Biochemist: What is the target?

Structural biologist: A dipeptidylpeptidase IV N-terminal domain-containing protein from unclassified Spirochaetota, possibly just one domain. A 66-residue minibinder addresses a site made mostly of strands. All structures and binding outcomes here are computed, not measured.

Biochemist: The target sequence is MELDHPIYRNNEDSSAEREPVFSPDGSKCAFRYRDNGIWYVNVGDEVFGGYDWVQTPRFSDDSESFGFIYKKDGLTYLNINGKIFGGYQHFAFRFVETHRVVMVYEHEGDIYIDEL

The starting binder is SRYIMDFASEEDKEAGKVILRVLQELEWTLETPDEVIFQLTKALMDMSDARRRRILNKILDVLKNN

In silico complex, binder last:
Amino acid sequence: MELDHPIYRNNEDSSAEREPVFSPDGSKCAFRYRDNGIWYVNVGDEVFGGYDWVQTPRFSDDSESFGFIYKKDGLTYLNINGKIFGGYQHFAFRFVETHRVVMVYEHEGDIYIDEL
Amino acid sequence: SRYIMDFASEEDKEAGKVILRVLQELEWTLETPDEVIFQLTKALMDMSDARRRRILNKILDVLKNN
Repeated sequence: MELDHPIYRNNEDSSAEREPVFSPDGSKCAFRYRDNGIWYVNVGDEVFGGYDWVQTPRFSDDSESFGFIYKKDGLTYLNINGKIFGGYQHFAFRFVETHRVVMVYEHEGDIYIDEL
Repeated sequence: SRYIMDFASEEDKEAGKVILRVLQELEWTLETPDEVIFQLTKALMDMSDARRRRILNKILDVLKNN
């Protein structure tokens, strides 16, 4: 893998200057960045992206999980540990009680509450 | 498991959708809970204080925002 791959380039794009977030145990680092209008997220060694927009990722209090909301093609999704939820109008989530995931989202005219 | 959030009226439900959208957008641009709360208050100034407080608290209680 070449060092000039987009995931290793400098972060001088407008959104790439946001501070990285570390897992509570310090073992992982995550951040979002924008490259030519396209948004990506780096979590440890993994790269996610091709998004219209993405939030700064978050870690669970036990450091075992990460999560972030992203938008693609007019819909909102949640990525938890690489697993995708959504295709909803609006979507919010939180890690609660160290590791549980609580979701609130708008779908087909209603607001739903869901847990993982 | 999944369930639909209950609202006292259709007007409250529509307000909840606006609040959820604003919360999502502020989380995309802001980094602290205090900053998010401040901007939510500004974005919702046109709603009655009682309705705004009720709906905001309903959503935040589910998310347990500390």

Binder Gly16 grazes target Ile111, and Leu63 rests on target Phe93, Arg94 and Val104. Would Gly16Met+Leu63Arg compromise the hold?

Structural biologist: Yes, severely, in the prediction. No reliable pose emerges. Charge on a largely nonpolar patch or crowding at position 16 could be responsible.

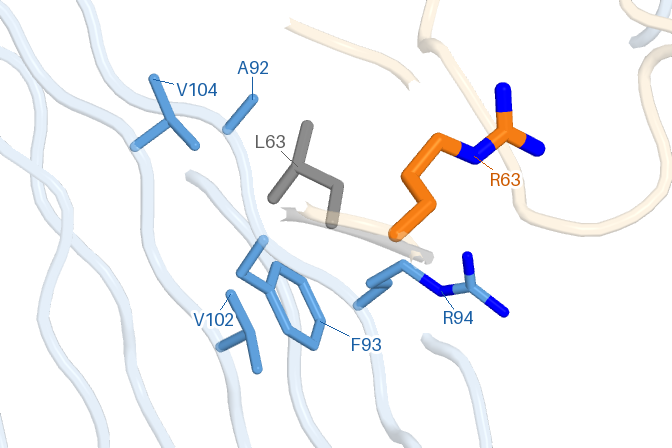
Leu63Arg near target Phe93, Arg94 and Val104, with the old side chain gray, the new orange and target residues blue. Here and below, any dashes link polar atoms that lie close in one sampled model; only those that persist from model to model count as bonds in the text.

Biochemist: Pro33 has no steady target contact. Is Pro33Leu predicted to bind more strongly?

Structural biologist: No, far more weakly, with no dependable pose. Contacts don't explain it; proline may shape the binder's loop.

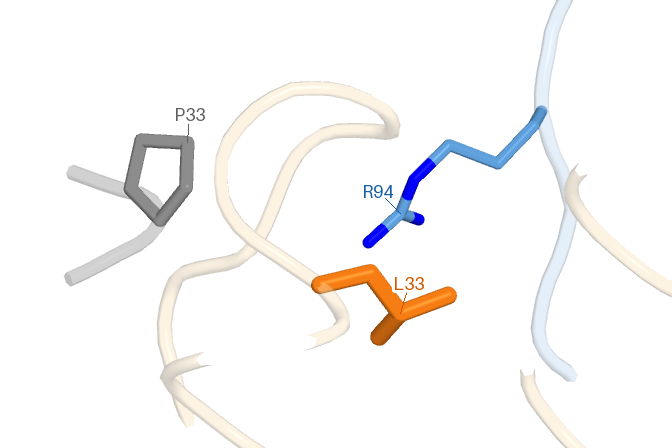
Pro33Leu overlaid on the earlier pose, near target Arg94.

Biochemist: Arg2 hydrogen-bonds to target Tyr105, while Lys17 lies against target Glu106, Gly109 and Ile111. What happens with Arg2Lys+Lys17Tyr?

Structural biologist: Predicted binding plummets, leaving no credible pose. Either original side chain may be needed.

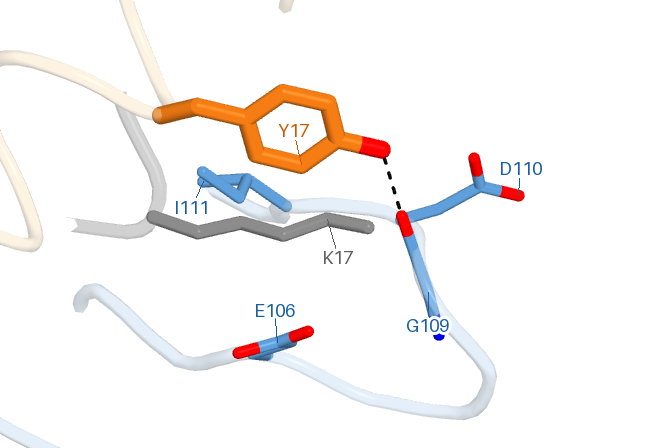
Lys17Tyr near target Glu106, Gly109 and Ile111.

Biochemist: Glu27 forms a salt bridge with target Arg58. Does Glu27Gly improve binding?

Structural biologist: Predicted binding stays about the same. Glycine only brushes target Gln55 and Arg58, but binder Trp28 gains target Phe93 and Arg94, perhaps compensating. We keep the starting design.

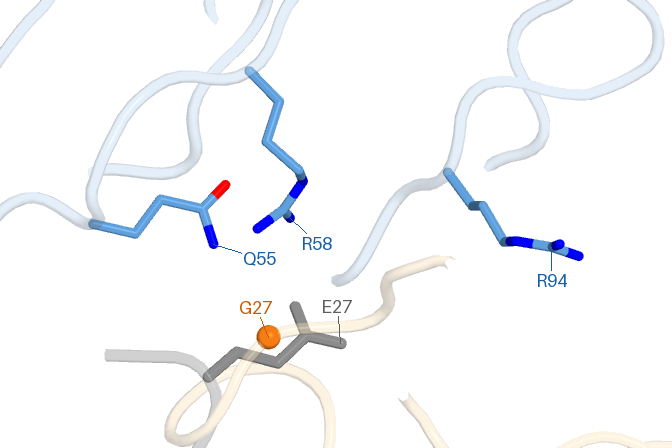
Glu27Gly near target Gln55 and Arg58.

Biochemist: Neither Asp6 nor Ile19 steadily touches the target. Would Asp6Glu+Ile19Val bind better or worse?

Structural biologist: Better, by prediction, making it the current lead. Neither new residue makes steady contact, so the interface offers no explanation.

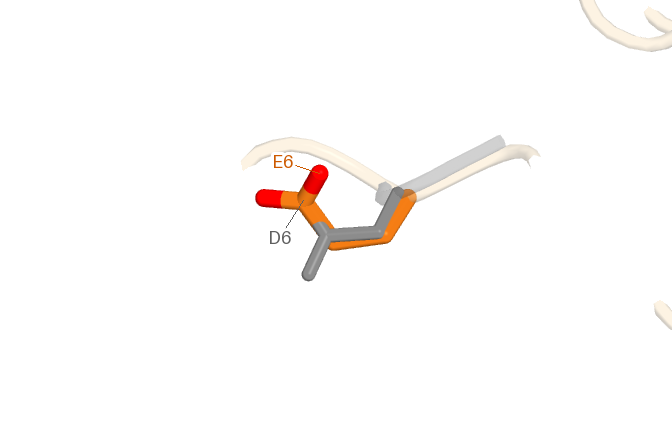
Asp6Glu, with no target residue close enough to show.

Biochemist: Arg21 touches target His90, Glu27 pairs with target Arg58 and Arg94, and Leu63 covers the patch around target Phe93. Would Arg21Tyr+Glu27His+Leu63Pro loosen the hold?

Structural biologist: Yes, greatly, in the model. The pose shifts. Tyr21 keeps target His90 and His27's backbone bonds to target Gln55, but Pro63 loses contact. Proline may disrupt the binder's third helix.

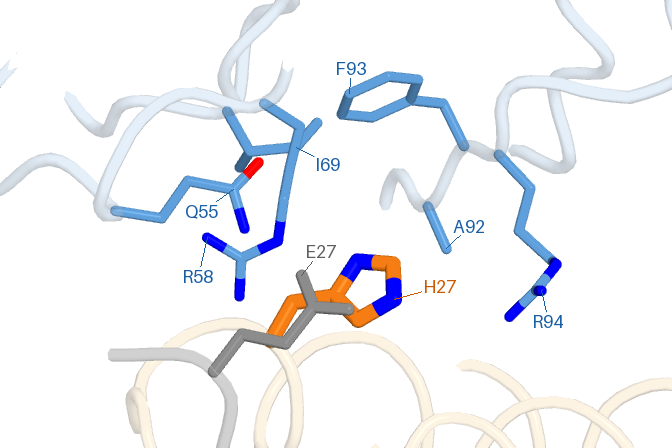
Glu27His near target Gln55, Arg58 and Arg94.

Biochemist: Met5 pairs backbones with target Ile111 and nestles against it and Ile113; Arg21 touches target His90. Is Met5Gln+Arg21Gln predicted to bind more strongly?

Structural biologist: No, much more weakly, without a trustworthy pose. Polar glutamine may suit those isoleucines poorly, though either mutation could be responsible.

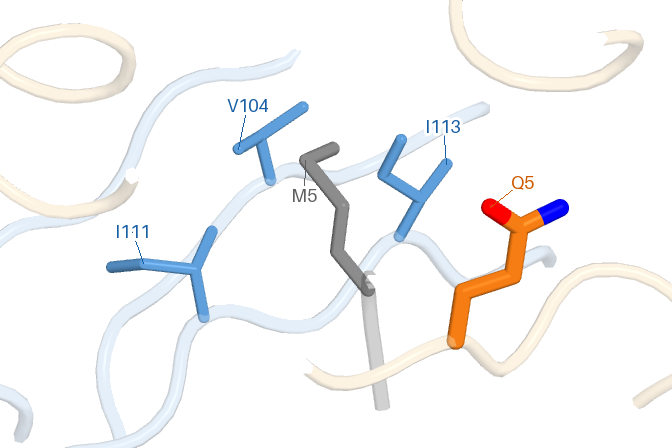
Met5Gln near target Val104, Ile111 and Ile113.

Biochemist: Glu25 and Arg52 lack steady target contacts. What happens with Glu25Asp+Arg52Val?

Structural biologist: Predicted binding rises, and this becomes the current lead. Asp25 forms a salt bridge with target Lys71, while Val52 makes no steady contact. The shorter acid may place its charge better, though its effect isn't isolated.

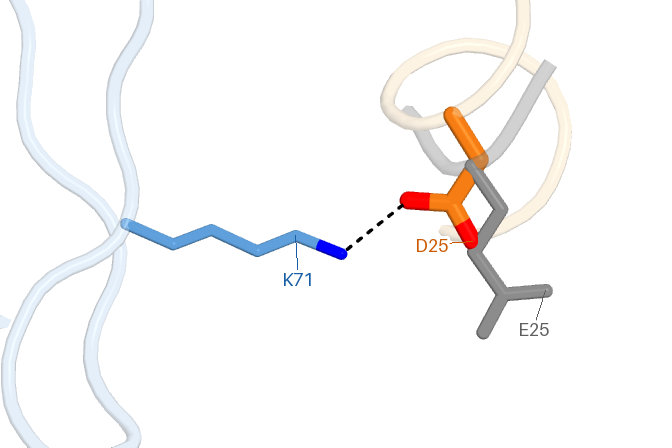
Glu25Asp beside target Lys71.

Biochemist: Leu40 and Thr41, in the second helix, also lack steady target contacts. Does Leu40Ile+Thr41Ser help?

Structural biologist: No, predicted binding is far worse, with no reliable pose. Contacts don't explain it; the binder's own packing may suffer.

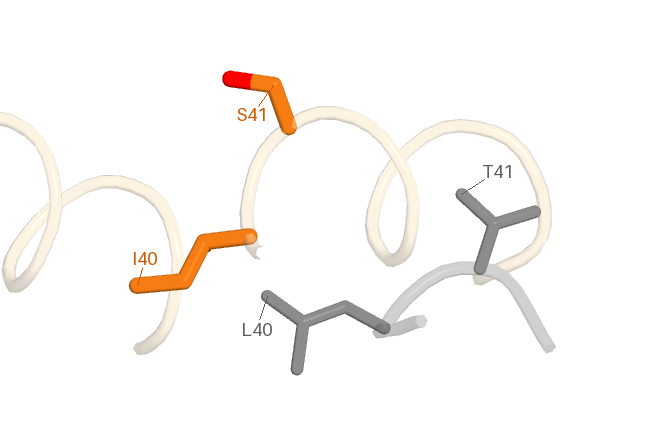
Leu40Ile+Thr41Ser overlaid on the earlier pose, with no target residue nearby.

Biochemist: Glu27 now contacts target Arg32, Trp53 and Thr56. Ala43 has no steady partner, and Asn66 grazes target Glu97. Is Glu27Gly+Ala43Glu+Asn66Phe better or worse?

Structural biologist: Better, as modelled, so it becomes the current lead. The pose shifts, Gly27's backbone bonds to target Arg58, and Glu43 brushes target Leu3. Phe66 lies against target Val102, Ile113, Asp114 and Glu115, its backbone bonding to Arg100. Burying that ring plausibly helps, but three residues changed together.

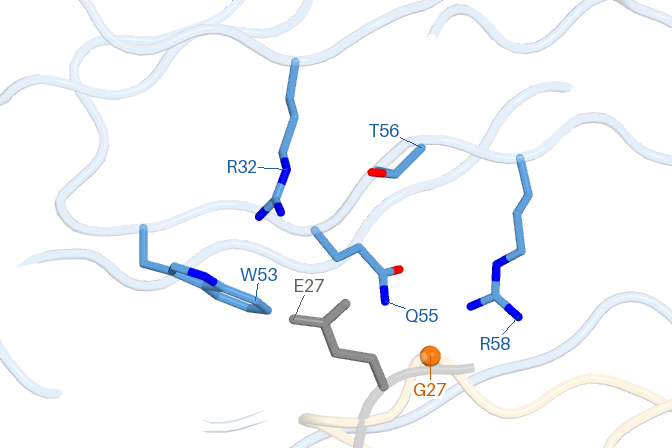
Glu27Gly near target Arg32, Trp53, Thr56 and Arg58.

Biochemist: Glu43 only skims target Leu3. Would Glu43Pro compromise the hold?

Structural biologist: Yes, the model weakens it. Pro43 has no steady contact, and binder Phe66 loses target Val102. Proline may distort the second helix.

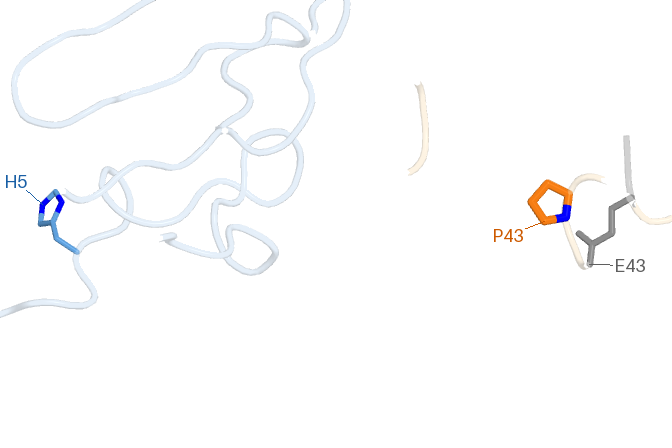
Glu43Pro near target His5.

Biochemist: Lys17 now forms a salt bridge with target Glu106, Glu43 skims target Leu3, and Leu63 touches target Val104 and Ile113. Is Lys17Glu+Glu43Pro+Leu63Ile predicted to bind more strongly?

Structural biologist: No, more weakly. Glu17 puts negative charge beside target Glu106, Ile63 moves to target Val102, and Pro43 loses contact. Repulsion is plausible, but Glu43Pro was already unfavorable alone.

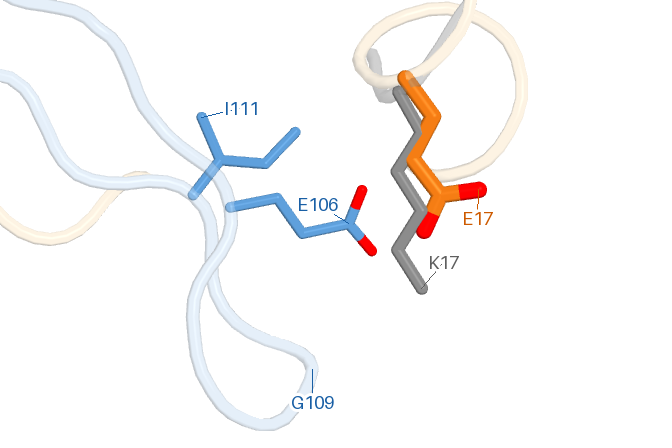
Lys17Glu near target Glu106, Gly109 and Ile111.

Biochemist: Tyr3 pairs backbones with target Ile113, Val22 grazes target Tyr8, and Asp25 contacts target Tyr8 and Lys71. What happens with Tyr3Phe+Val22Phe+Asp25Ser?

Structural biologist: Predicted binding falls. Phe3 keeps the backbone bond, Phe22 has no steady partner, and Ser25 merely brushes target Trp53. Losing the salt bridge to target Lys71 may contribute.

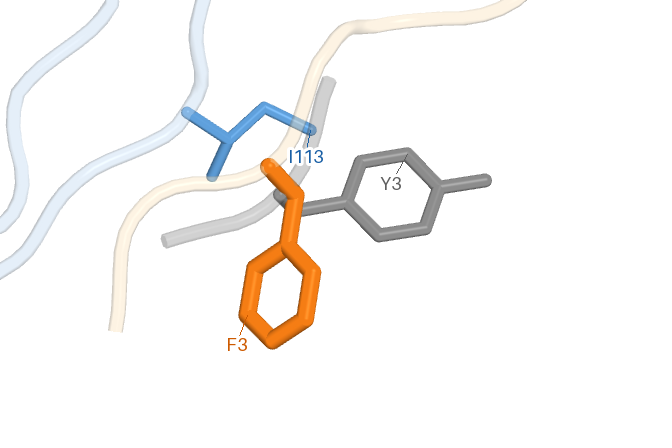
Tyr3Phe beside target Ile113.

Biochemist: Phe66 sits against target Val102 and Ile113 through Glu115. Does Phe66Leu improve binding?

Structural biologist: No, predicted binding worsens. Leucine only skims those residues and loses the backbone bond to target Arg100. This single mutation suggests the larger aromatic ring fills the site better.

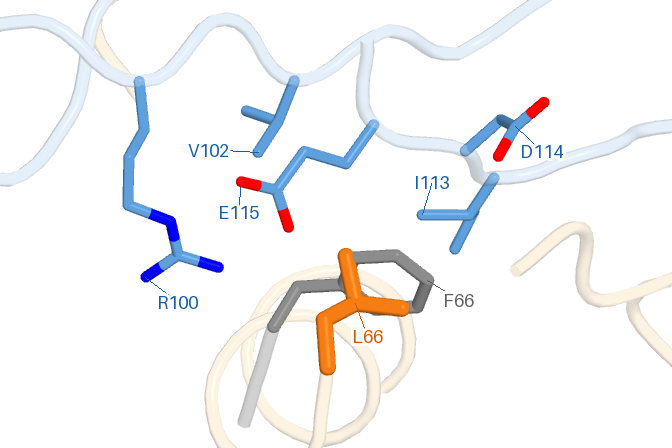
Phe66Leu near target Arg100, Val102, Ile113 and Glu115.

Biochemist: Leu23 lightly touches target Ala92. Would Leu23Ile bind better or worse than the current lead?

Structural biologist: Better, by prediction, and it is carried forward. Ile23 still only grazes target Ala92, but binder Val62 gains target Val104, and Leu63 gains target Ala92 and Phe93. Some contacts go, including Lys17's salt bridge. Isoleucine may reseat the helices.

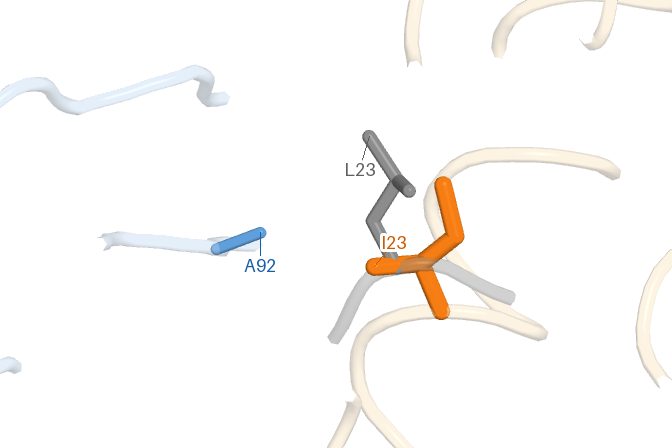
Leu23Ile beside target Ala92.

Biochemist: Ser1 grazes target Ile113 and Asp114, Arg2 bonds to target Tyr105, and Leu20 lies on target His90 and Val104 through Glu106. Would Ser1Ala+Arg2Met+Leu20Asn loosen the hold?

Structural biologist: Yes, drastically, with no convincing pose predicted. Losing arginine's hydrogen bond or leucine's nonpolar packing could explain it.

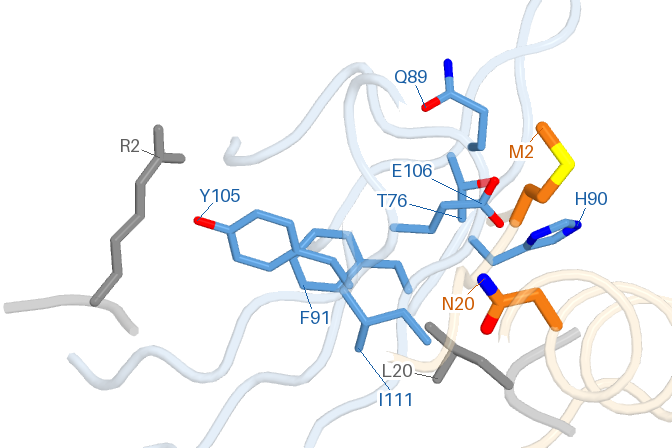
Leu20Asn and Arg2Met overlaid on the earlier pose, near target His90, Tyr105 and Glu106.

Biochemist: Arg21 touches target His90, and Gln24 hydrogen-bonds to target Thr76 and the Phe91 backbone. Is Arg21Glu+Gln24Leu predicted to bind more strongly?

Structural biologist: No, more weakly. Glu21 bonds to target Lys71 and His90, while Leu24 moves to target Trp53, Gln55 and Ile69. These gains may not replace glutamine's hydrogen bonds.

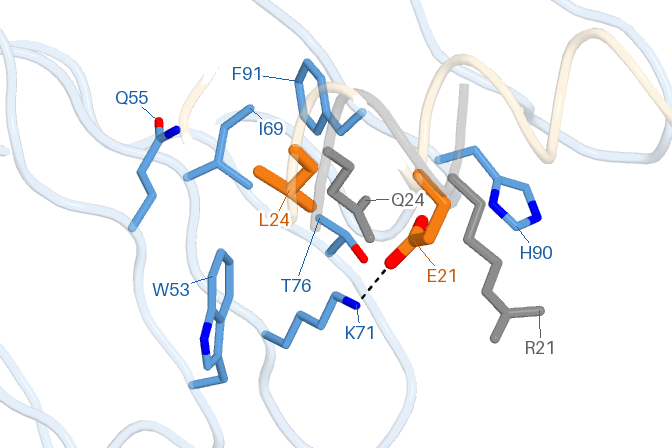
Gln24Leu and Arg21Glu near target Trp53, Lys71, Thr76, His90 and Phe91.

Biochemist: Lys13 pairs with target Asp110, Lys17 lies against target Glu106, and Leu63 covers target Ala92, Phe93 and Val104. What happens with Lys13Pro+Lys17Glu+Leu63Ser?

Structural biologist: Predicted binding drops sharply, and no reliable pose remains. A disturbed helix, charge repulsion and lost nonpolar packing are all possible causes.

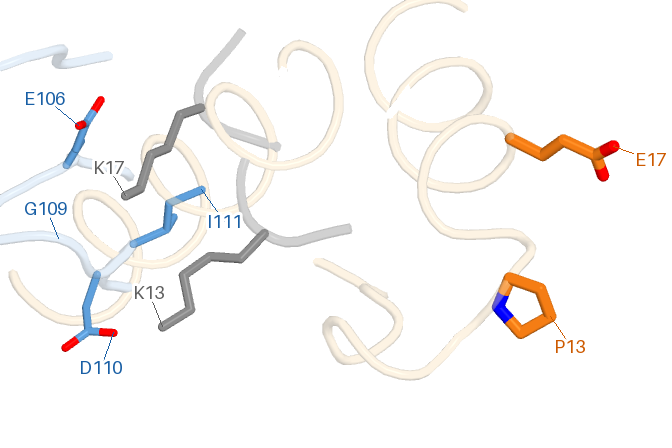
Lys17Glu and Lys13Pro overlaid on the earlier pose, near target Glu106 and Asp110.

Biochemist: Which design is best overall?

Structural biologist: The one carrying Asp6Glu+Ile19Val+Leu23Ile+Glu25Asp+Glu27Gly+Ala43Glu+Arg52Val+Asn66Phe, predicted to bind far better than the start, with a confidently modelled interface.

Its sequence is SRYIMEFASEEDKEAGKVVLRVIQDLGWTLETPDEVIFQLTKELMDMSDARVRRILNKILDVLKNF

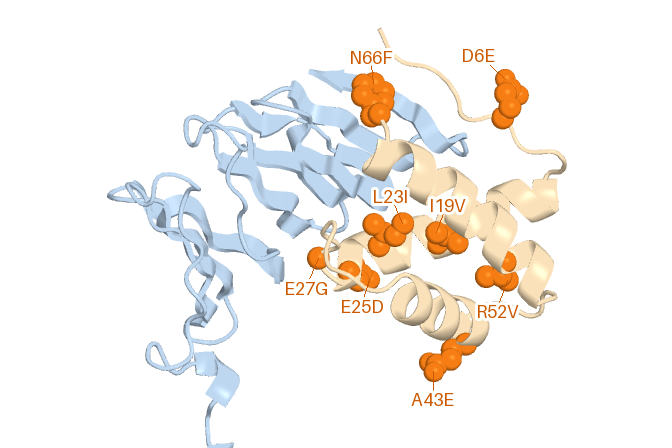
The final complex, with the target pale blue, the binder pale orange and changed side chains as orange spheres.

Biochemist: So what does this target want from a binder?

Structural biologist: The predictions favor backbone pairing from binder Tyr3 and Met5 to target Ile113 and Ile111. They favor nonpolar side chains at binder positions 5, 20, 62 and 63, covering target Val104, Ile111, Ile113 and Phe93, with phenylalanine at 66 and isoleucine at 23.

Among polar contacts, they favor binder Arg2 at target Tyr105, lysines 13 and 17 near target Asp110 and Glu106, Arg21 at target His90, Gln24 at target Thr76 and Phe91, and Asp25 at target Lys71. Many of these preferences rest on combined mutations, so they are less certain than those at 23 and 66.

The predictions argue against prolines introduced into helices, an acid at binder position 17, and polar replacements for the packed nonpolar residues. Even residues without steady target contact need care, as binder Pro33 and the Leu40 and Thr41 pair show.